The target is septicolysin from Allomuricauda: MTIVEALKEKNQLVRNILELQNRISSYNCVIEGNPRAYDPKEVMAELNNTIEELISIKTRITRANQPVQEKIYRLSELKTQIRFLKNIPTTEGKAPLGKSLYSKSETYVWESSIKTQERDKSVVELGNEISKIQQELDAHNYKTTI

The starting design is a 74-residue minibinder: GYKKLTKKEAKELAKKYAKKIEEAGAPGYDDAFEAAVYEMNDMGYSADQIQKVVEAMAKEYPDLKPVAEGFYDD

Folding the sequences together gives this model.
Amino acid sequence: MTIVEALKEKNQLVRNILELQNRISSYNCVIEGNPRAYDPKEVMAELNNTIEELISIKTRITRANQPVQEKIYRLSELKTQIRFLKNIPTTEGKAPLGKSLYSKSETYVWESSIKTQERDKSVVELGNEISKIQQELDAHNYKTTI
Amino acid sequence: GYKKLTKKEAKELAKKYAKKIEEAGAPGYDDAFEAAVYEMNDMGYSADQIQKVVEAMAKEYPDLKPVAEGFYDD
């Protein structure tokens, strides 16, 4: 089973857990004399088994990802950095201090150290690196078995 | 029971959780997806209603489609 297949099975197990939990909640209490479609104790045993399967498959996926863990962390950090870079103010020239709720607005002459063009170039370069790492991780997920 | 889920609400939830999943980053994508599913169930939505949110998320955010595969039978 590849990591891609294991991730799909993981999601199926999560869905099954929700359905089993709902069965327990729906049939644990009934009006006296009413039949139950399911025995809640039997459903609980099935739920516990499904939880153990989920734990097992998540553990196996994690172990299989050890060789690419640096790339996984790098991808996460680069995505944080590109978000930060996009939000760096690069105000230059005459502009107000901030948004004013009143008509009176003082202006100042601003200067920036990191220029808009420099920031935007860094964003493009990080975007390219993010895309490369993502392609490498996708290939890993399709090739590696758990 | 379960709460009612409109198309508008499903799209709003899809947007909310797509942002949370993206912010978690790798390696957190799958854990963030699982957490989103449990949170929506805690809100009072069934697995079928959550599937509709997940389908809307995959449609509007194609890069997240692989994270959601297997939650619904295909």

The site lies on the target's helices, where hydrophobic Val14 and Leu18 sit among polar Lys10, Asn11, Gln12 and Arg15. The binder meets this surface with helices 2 to 4 and its C-terminal loop, while its Pro27 reaches a second patch around target Ile72. All structures and outcomes here are computed, and none is measured.

## Candidate 1

Tyr2 to Phe, Asp73 to Glu and Asp74 to Asn, in the binder's terminal loops, leave predicted binding about as it is. Without its hydroxyl, residue 2 loses a hydrogen bond to target Asn22 but still rests against it. The two tail positions at most graze target Gln12, before or after. The starting sequence remains the working design.

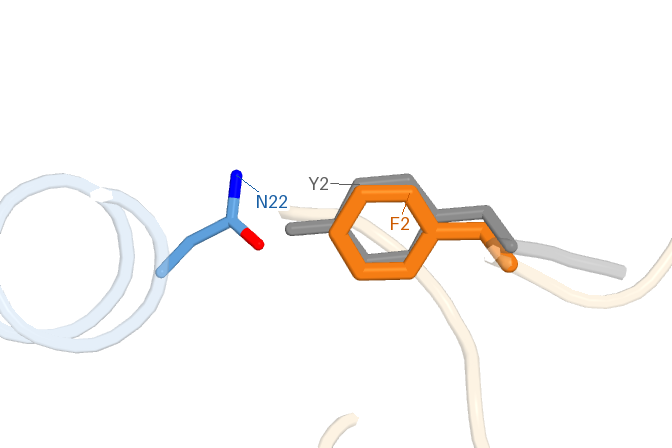
Tyr2 to Phe beside target Asn22, with the old side chain gray, the new one orange and target residues blue. Only one of the repeated predictions is pictured each time, with dashes for its possible hydrogen bonds; the text goes by what most predictions agree on, which may be fewer bonds.

## Candidate 2

With Glu34 to Ala and Tyr38 to Arg in helix 2, and Ala47 to Phe in helix 3, predicted affinity is greatly diminished. No reliable pose emerges. The original residues cover target Val14, Arg15 and Leu18, and Glu34 forms a salt bridge with target Lys58. Losing that bridge, placing a charge by hydrophobic residues and crowding position 47 could each contribute.

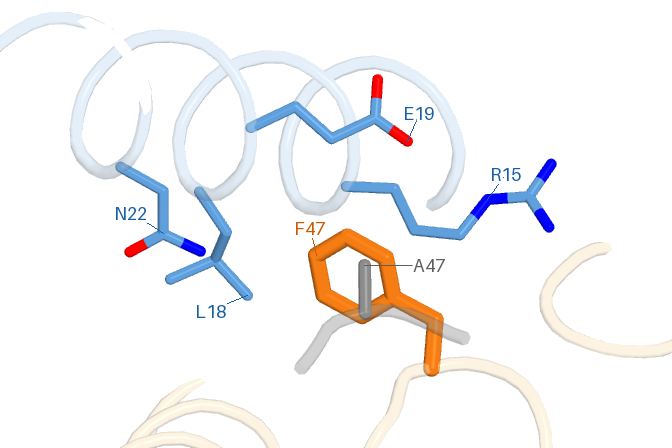
Ala47 to Phe near target Arg15, Leu18, Glu19 and Asn22.

## Candidate 3

As a result of Ala26 to Pro, in the loop before helix 2, the binder gains predicted affinity. Alanine only brushes target Ile72, Leu75 and Ser76, whereas proline sits against the latter two. Binder Asp30 also gains a salt bridge to target Lys10. The ring probably helps by adding nonpolar surface and stiffening the loop. Pro26 joins the working design.

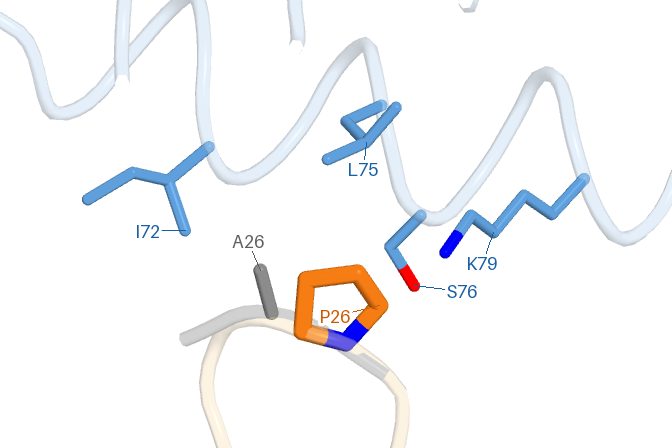
Ala26 to Pro near target Ile72, Leu75, Ser76 and Lys79.

## Candidate 4

If the binder takes on Tyr2 to Phe alone, the expected result is essentially no change in binding. Again the ring stays against target Asn22 while the hydrogen bond disappears, suggesting that this bond is worth little, perhaps because water can replace it. The working design keeps Tyr2.

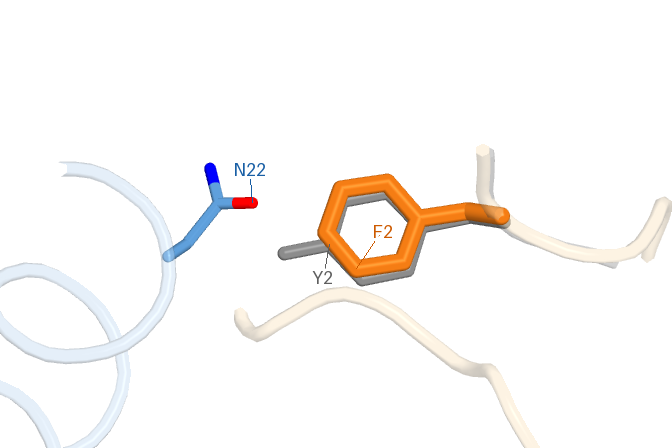
Tyr2 to Phe next to target Asn22.

## Candidate 5

The variant with Phe33 to Ser in helix 2, plus Phe71 to Trp and Asp74 to Tyr in the C-terminal loop, is predicted to bind far less tightly. Its placement on the target is uncertain. In the working design, Phe33 lies against target Asn11 and Phe71 against target Arg15, while Asp74 has no lasting contact. Removing one ring or enlarging the other may spoil the fit.

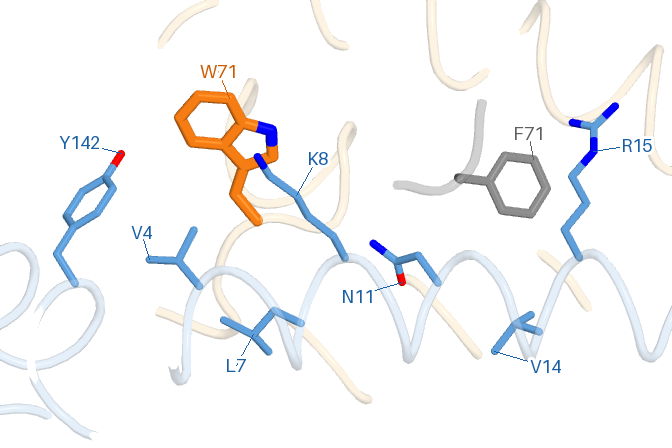
Phe71 to Trp, overlaid on the working design's pose, near target residues including Asn11, Val14 and Arg15.

## Candidate 6

Tyr2 to Phe, Phe33 to Val and Gln51 to Met greatly weaken predicted binding, leaving no dependable pose. The first mutation is neutral alone, so suspicion falls on the others. Valine lacks the reach of Phe33 toward target Asn11, and methionine cannot reproduce the amide hydrogen bond between Gln51, in helix 3, and target Arg15.

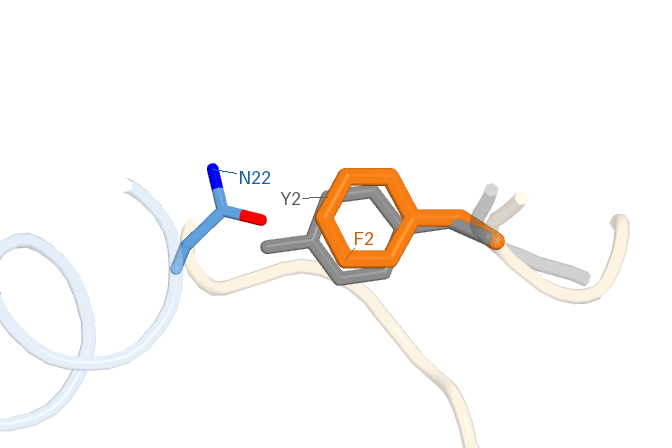
Tyr2 to Phe shown with target Asn22.

## Candidate 7

With Val37 to Tyr in helix 2, modelled affinity falls sharply. Valine fits against target Val14 and Leu18. Tyrosine touches both and adds target Arg15, but the binder shifts: its Phe33 leaves target Asn11, its Tyr38 leaves target Val14, and its Asp48 loses a salt bridge to Arg15. New contacts elsewhere do not compensate. The ring appears too large for this spot.

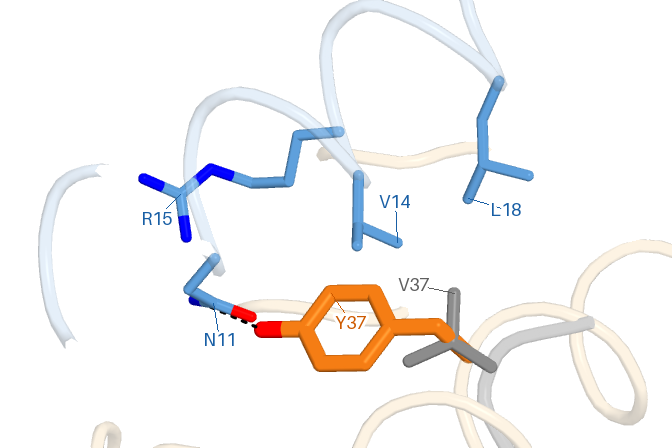
Val37 to Tyr among target Asn11, Val14, Arg15 and Leu18.

## Candidate 8

As a result of Tyr2 to Leu, Gly70 to Ala and Asp73 to Ile, all in loops, much predicted affinity is lost. The variant has no convincing pose. Tyr2 had hydrogen-bonded to target Asn22, Gly70 had skimmed target Lys8, Asn11 and Gln12, and Asp73 had no stable partner. These contacts explain little, though glycine may permit a backbone shape that alanine resists.

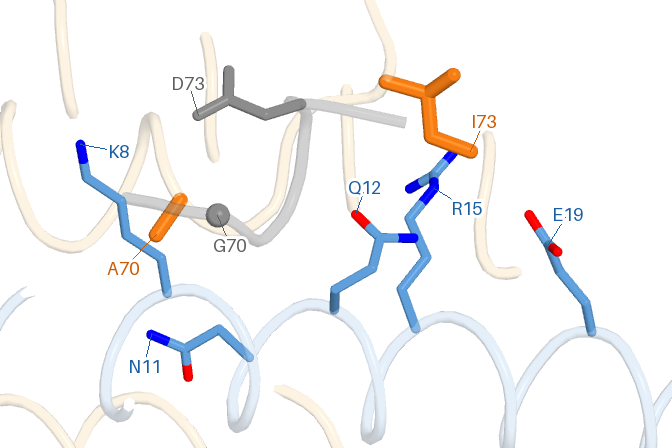
Gly70 to Ala and Asp73 to Ile near target Lys8, Asn11, Gln12, Arg15 and Glu19.

## Candidate 9

If the binder adopts Pro26 to Phe, Glu34 to Ile and Val67 to Ile, the expected result is weaker binding. Phe26 keeps target Leu75 but loses Ser76. Ile34 touches target Lys10, Val14 and Lys58, yet cannot form glutamate's salt bridge to Lys58. Residue 67, in helix 4, retains its backbone hydrogen bond to target Asn11, so the first two mutations seem likelier causes.

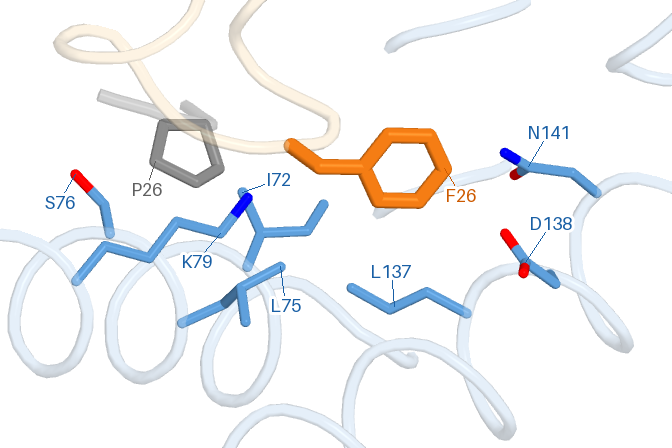
Pro26 to Phe near target residues including Ile72, Leu75, Ser76 and Lys79.

## Candidate 10

The variant carrying Phe33 to Val, Val37 to Ile and Asp74 to Asn is predicted to bind much less tightly, and cannot be placed with confidence. Asp74 has no regular contact to lose. More plausibly, the binder misses its ring against target Asn11, or isoleucine's extra carbon crowds target Val14 and Leu18.

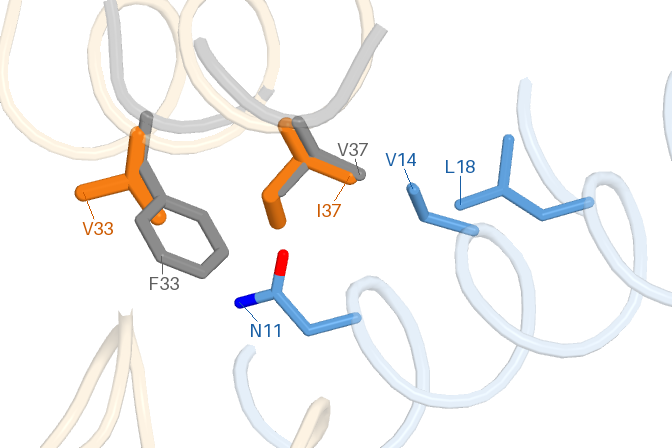
Val37 to Ile and Phe33 to Val beside target Asn11, Val14 and Leu18.

## Candidate 11

Asp30 to Asn and Asn41 to Gln in helix 2, with Glu69 to Gln in the C-terminal loop, strengthen predicted binding. Residue 30 trades its salt bridge with target Lys10 for a hydrogen bond, and binder Glu34 now pairs with that lysine. The longer Gln41 stays on target Leu18 while hydrogen-bonding to target Gln21. Residue 69 leaves target Lys8 but keeps its backbone bond to Asn11.

The new polar contacts may outweigh some lost packing on target Val14, although no single mutation can be credited. All three enter the working design.

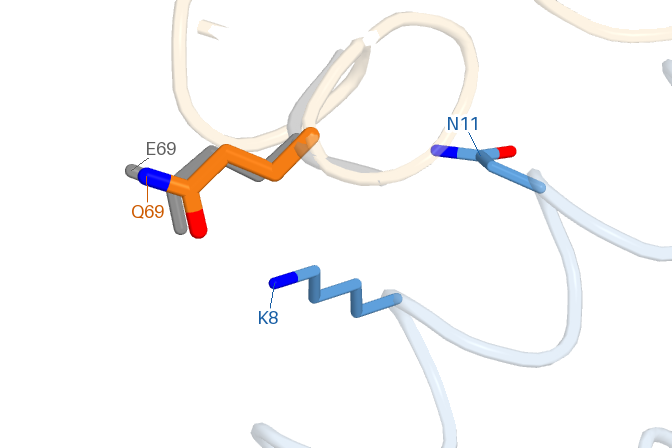
Glu69 to Gln beside target Lys8 and Asn11.

## Candidate 12

With Tyr2 to Phe, plus Gly28 to Phe and Tyr29 to Asn in helix 2, predicted affinity improves. Where glycine made no steady contact, Phe28 covers target Ile72, Leu75 and Ser76. Residue 29 gives up its hydrogen bond to target Lys79, which now bonds to the backbone of binder Ala24, and binder Pro26 withdraws from Leu75 and Ser76. Phe2 rests on target Asn22 without tyrosine's hydrogen bond.

Covering a largely hydrophobic patch with a ring is a plausible source of the gain, but it is not tested alone. All three mutations are carried forward.

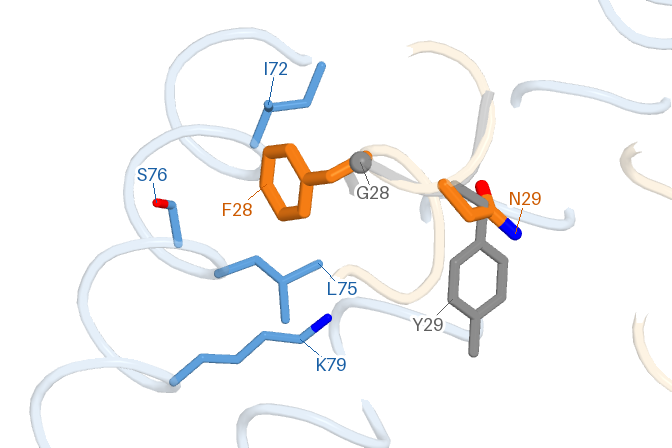
Gly28 to Phe and Tyr29 to Asn near target Ile72, Leu75, Ser76 and Lys79, with the old binder overlaid on the new pose.

## Candidate 13

As a result of Phe2 to Gln, Ala68 to Leu and Gln69 to Leu, predicted affinity drops. Gln2 loses the ring's contact with target Asn22. Residue 68, in helix 4, still only grazes target Asn11, while Leu69 keeps the backbone bond to it and adds packing against target Lys8. With polar contacts also gained elsewhere, the interface offers no clear explanation.

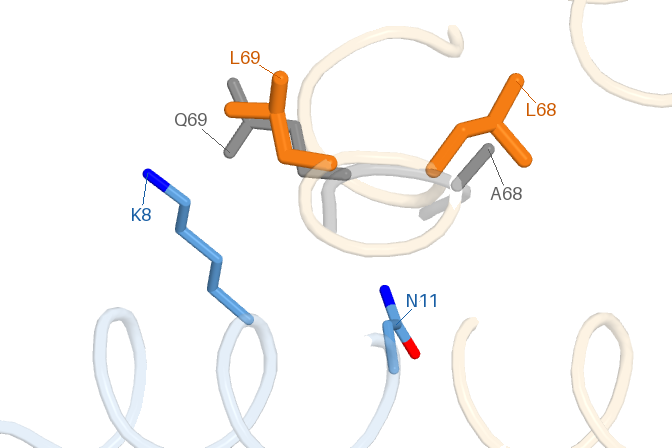
Gln69 to Leu and Ala68 to Leu near target Lys8 and Asn11.

## Candidate 14

If the binder takes on Phe33 to Tyr, Gln41 to Arg and Asp48 to Asn, the expected result is a large loss of binding. Tyr33 still meets target Asn11, and Arg41 still engages target Leu18 and Gln21. Neutral Asn48, in helix 3, forfeits the salt bridge to target Arg15, and binder Gly70 loses its backbone hydrogen bond to target Gln12. Either loss could matter.

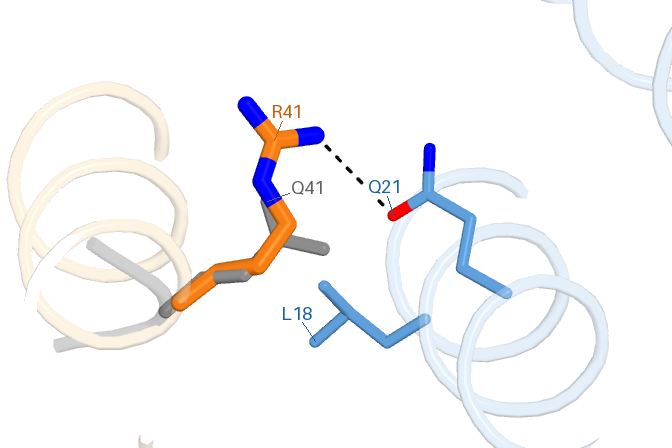
Gln41 to Arg beside target Leu18 and Gln21.

## Candidate 15

The Pro26 to Asp variant is predicted to bind less tightly than the working design. Proline by now only brushes target Leu75, Lys79 and Gln134. Aspartate brings a charge against hydrophobic target Ile72, while binder Pro27 leaves target Ile72 and Leu137, and binder Ala24 loses its bond to Lys79. Proline's value may therefore lie in positioning its neighbours.

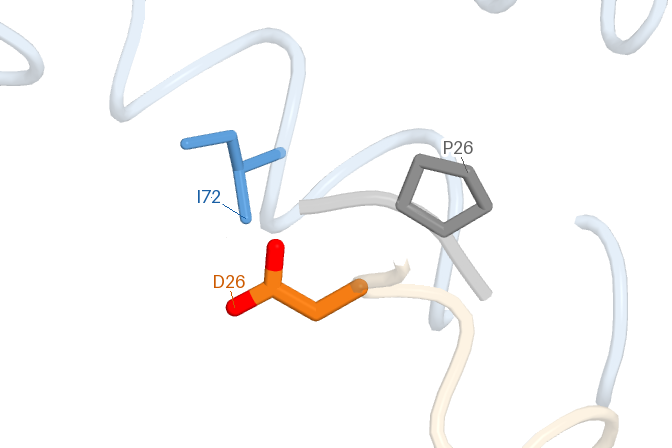
Pro26 to Asp near target Ile72, with the old binder overlaid on the new pose.

## Candidate 16

Ala47 to Phe, Gly70 to Met and Phe71 to Thr severely weaken predicted binding, and no trustworthy pose results. In the working design, Ala47 touches target Leu18, Gly70 bonds backbone to backbone with target Gln12, and Phe71 covers target Arg15 and Leu18. Added bulk at the two small positions, or removal of the ring, could disrupt this close approach.

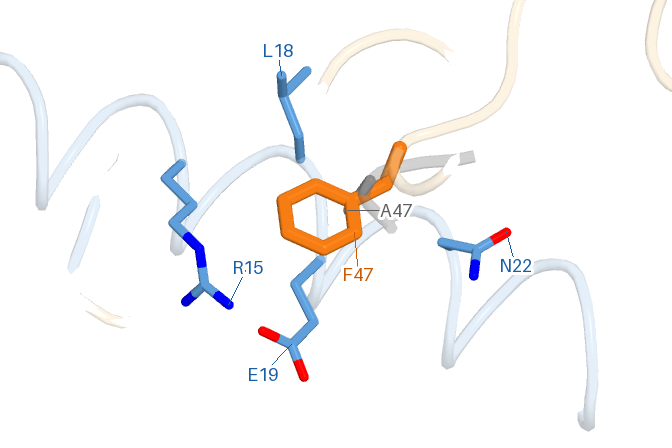
Ala47 to Phe among target Arg15, Leu18, Glu19 and Asn22.

## Candidate 17

With Phe28 to Tyr, Phe33 to Trp and Gln41 to Ile, all in helix 2, computed affinity is far lower. Tyr28 retains target Ile72 but loses Leu75 and Ser76. Trp33 remains on target Asn11, and Ile41 touches target Leu18 but cannot hydrogen-bond to Gln21. Binder Val37 also parts from Leu18, and binder Gly70 loses its bond to target Gln12, suggesting a poorer fit across the site.

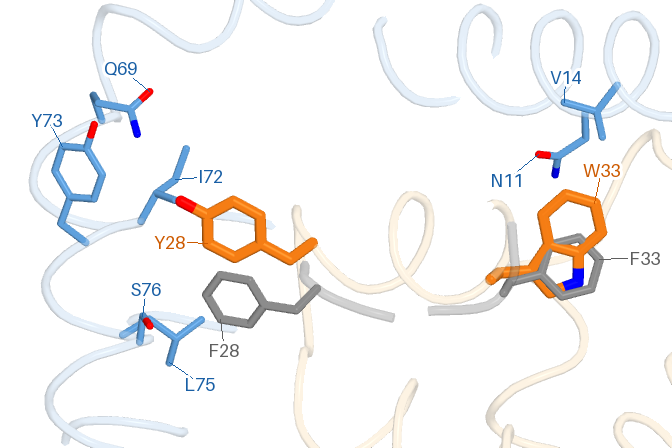
Phe28 to Tyr and Phe33 to Trp near target residues including Asn11, Val14, Ile72, Leu75 and Ser76.

## The resulting design

The best design overall is candidate 12: GFKKLTKKEAKELAKKYAKKIEEAGPPFNNDAFEAAVYEMQDMGYSADQIQKVVEAMAKEYPDLKPVAQGFYDD

It carries Tyr2 to Phe, Ala26 to Pro, Gly28 to Phe, Tyr29 to Asn, Asp30 to Asn, Asn41 to Gln and Glu69 to Gln. Its interface is modelled with confidence, and it is predicted to bind far better than the starting design.

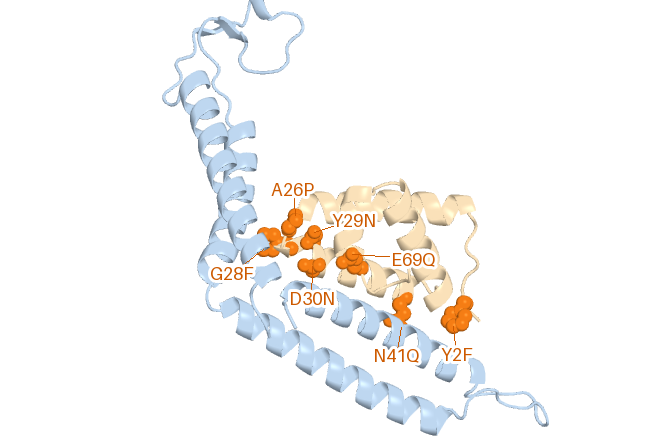
The final complex, with the target pale blue, the binder pale orange and side chains that differ from the start as orange spheres.

The predictions favor a binder that covers both hydrophobic patches. Near target Val14 and Leu18, that means compact side chains at binder positions 37 and 47, with the ring of Phe71 alongside. Around target Ile72 and Leu75, it means nonpolar rings at binder Pro27 and Phe28, preceded by a rigid Pro26.

They also favor matching the surrounding polar residues: acidic Glu34 for target Lys10 and Lys58, acidic Asp48 and the amide of Gln51 for target Arg15, and Gln41 for target Gln21. Binder residues 67, 69 and 70 hold target Asn11 and Gln12 through their backbones, while the hydroxyl at position 2 is dispensable.

The clearest things to avoid are a bulky tyrosine at 37 and aspartate at 26, each unfavorable on its own. Every candidate that replaces Phe33, Glu34, Ala47, Asp48, Gln51, Gly70 or Phe71 is also predicted to bind worse, so these are best kept, although that evidence comes only from combined mutations.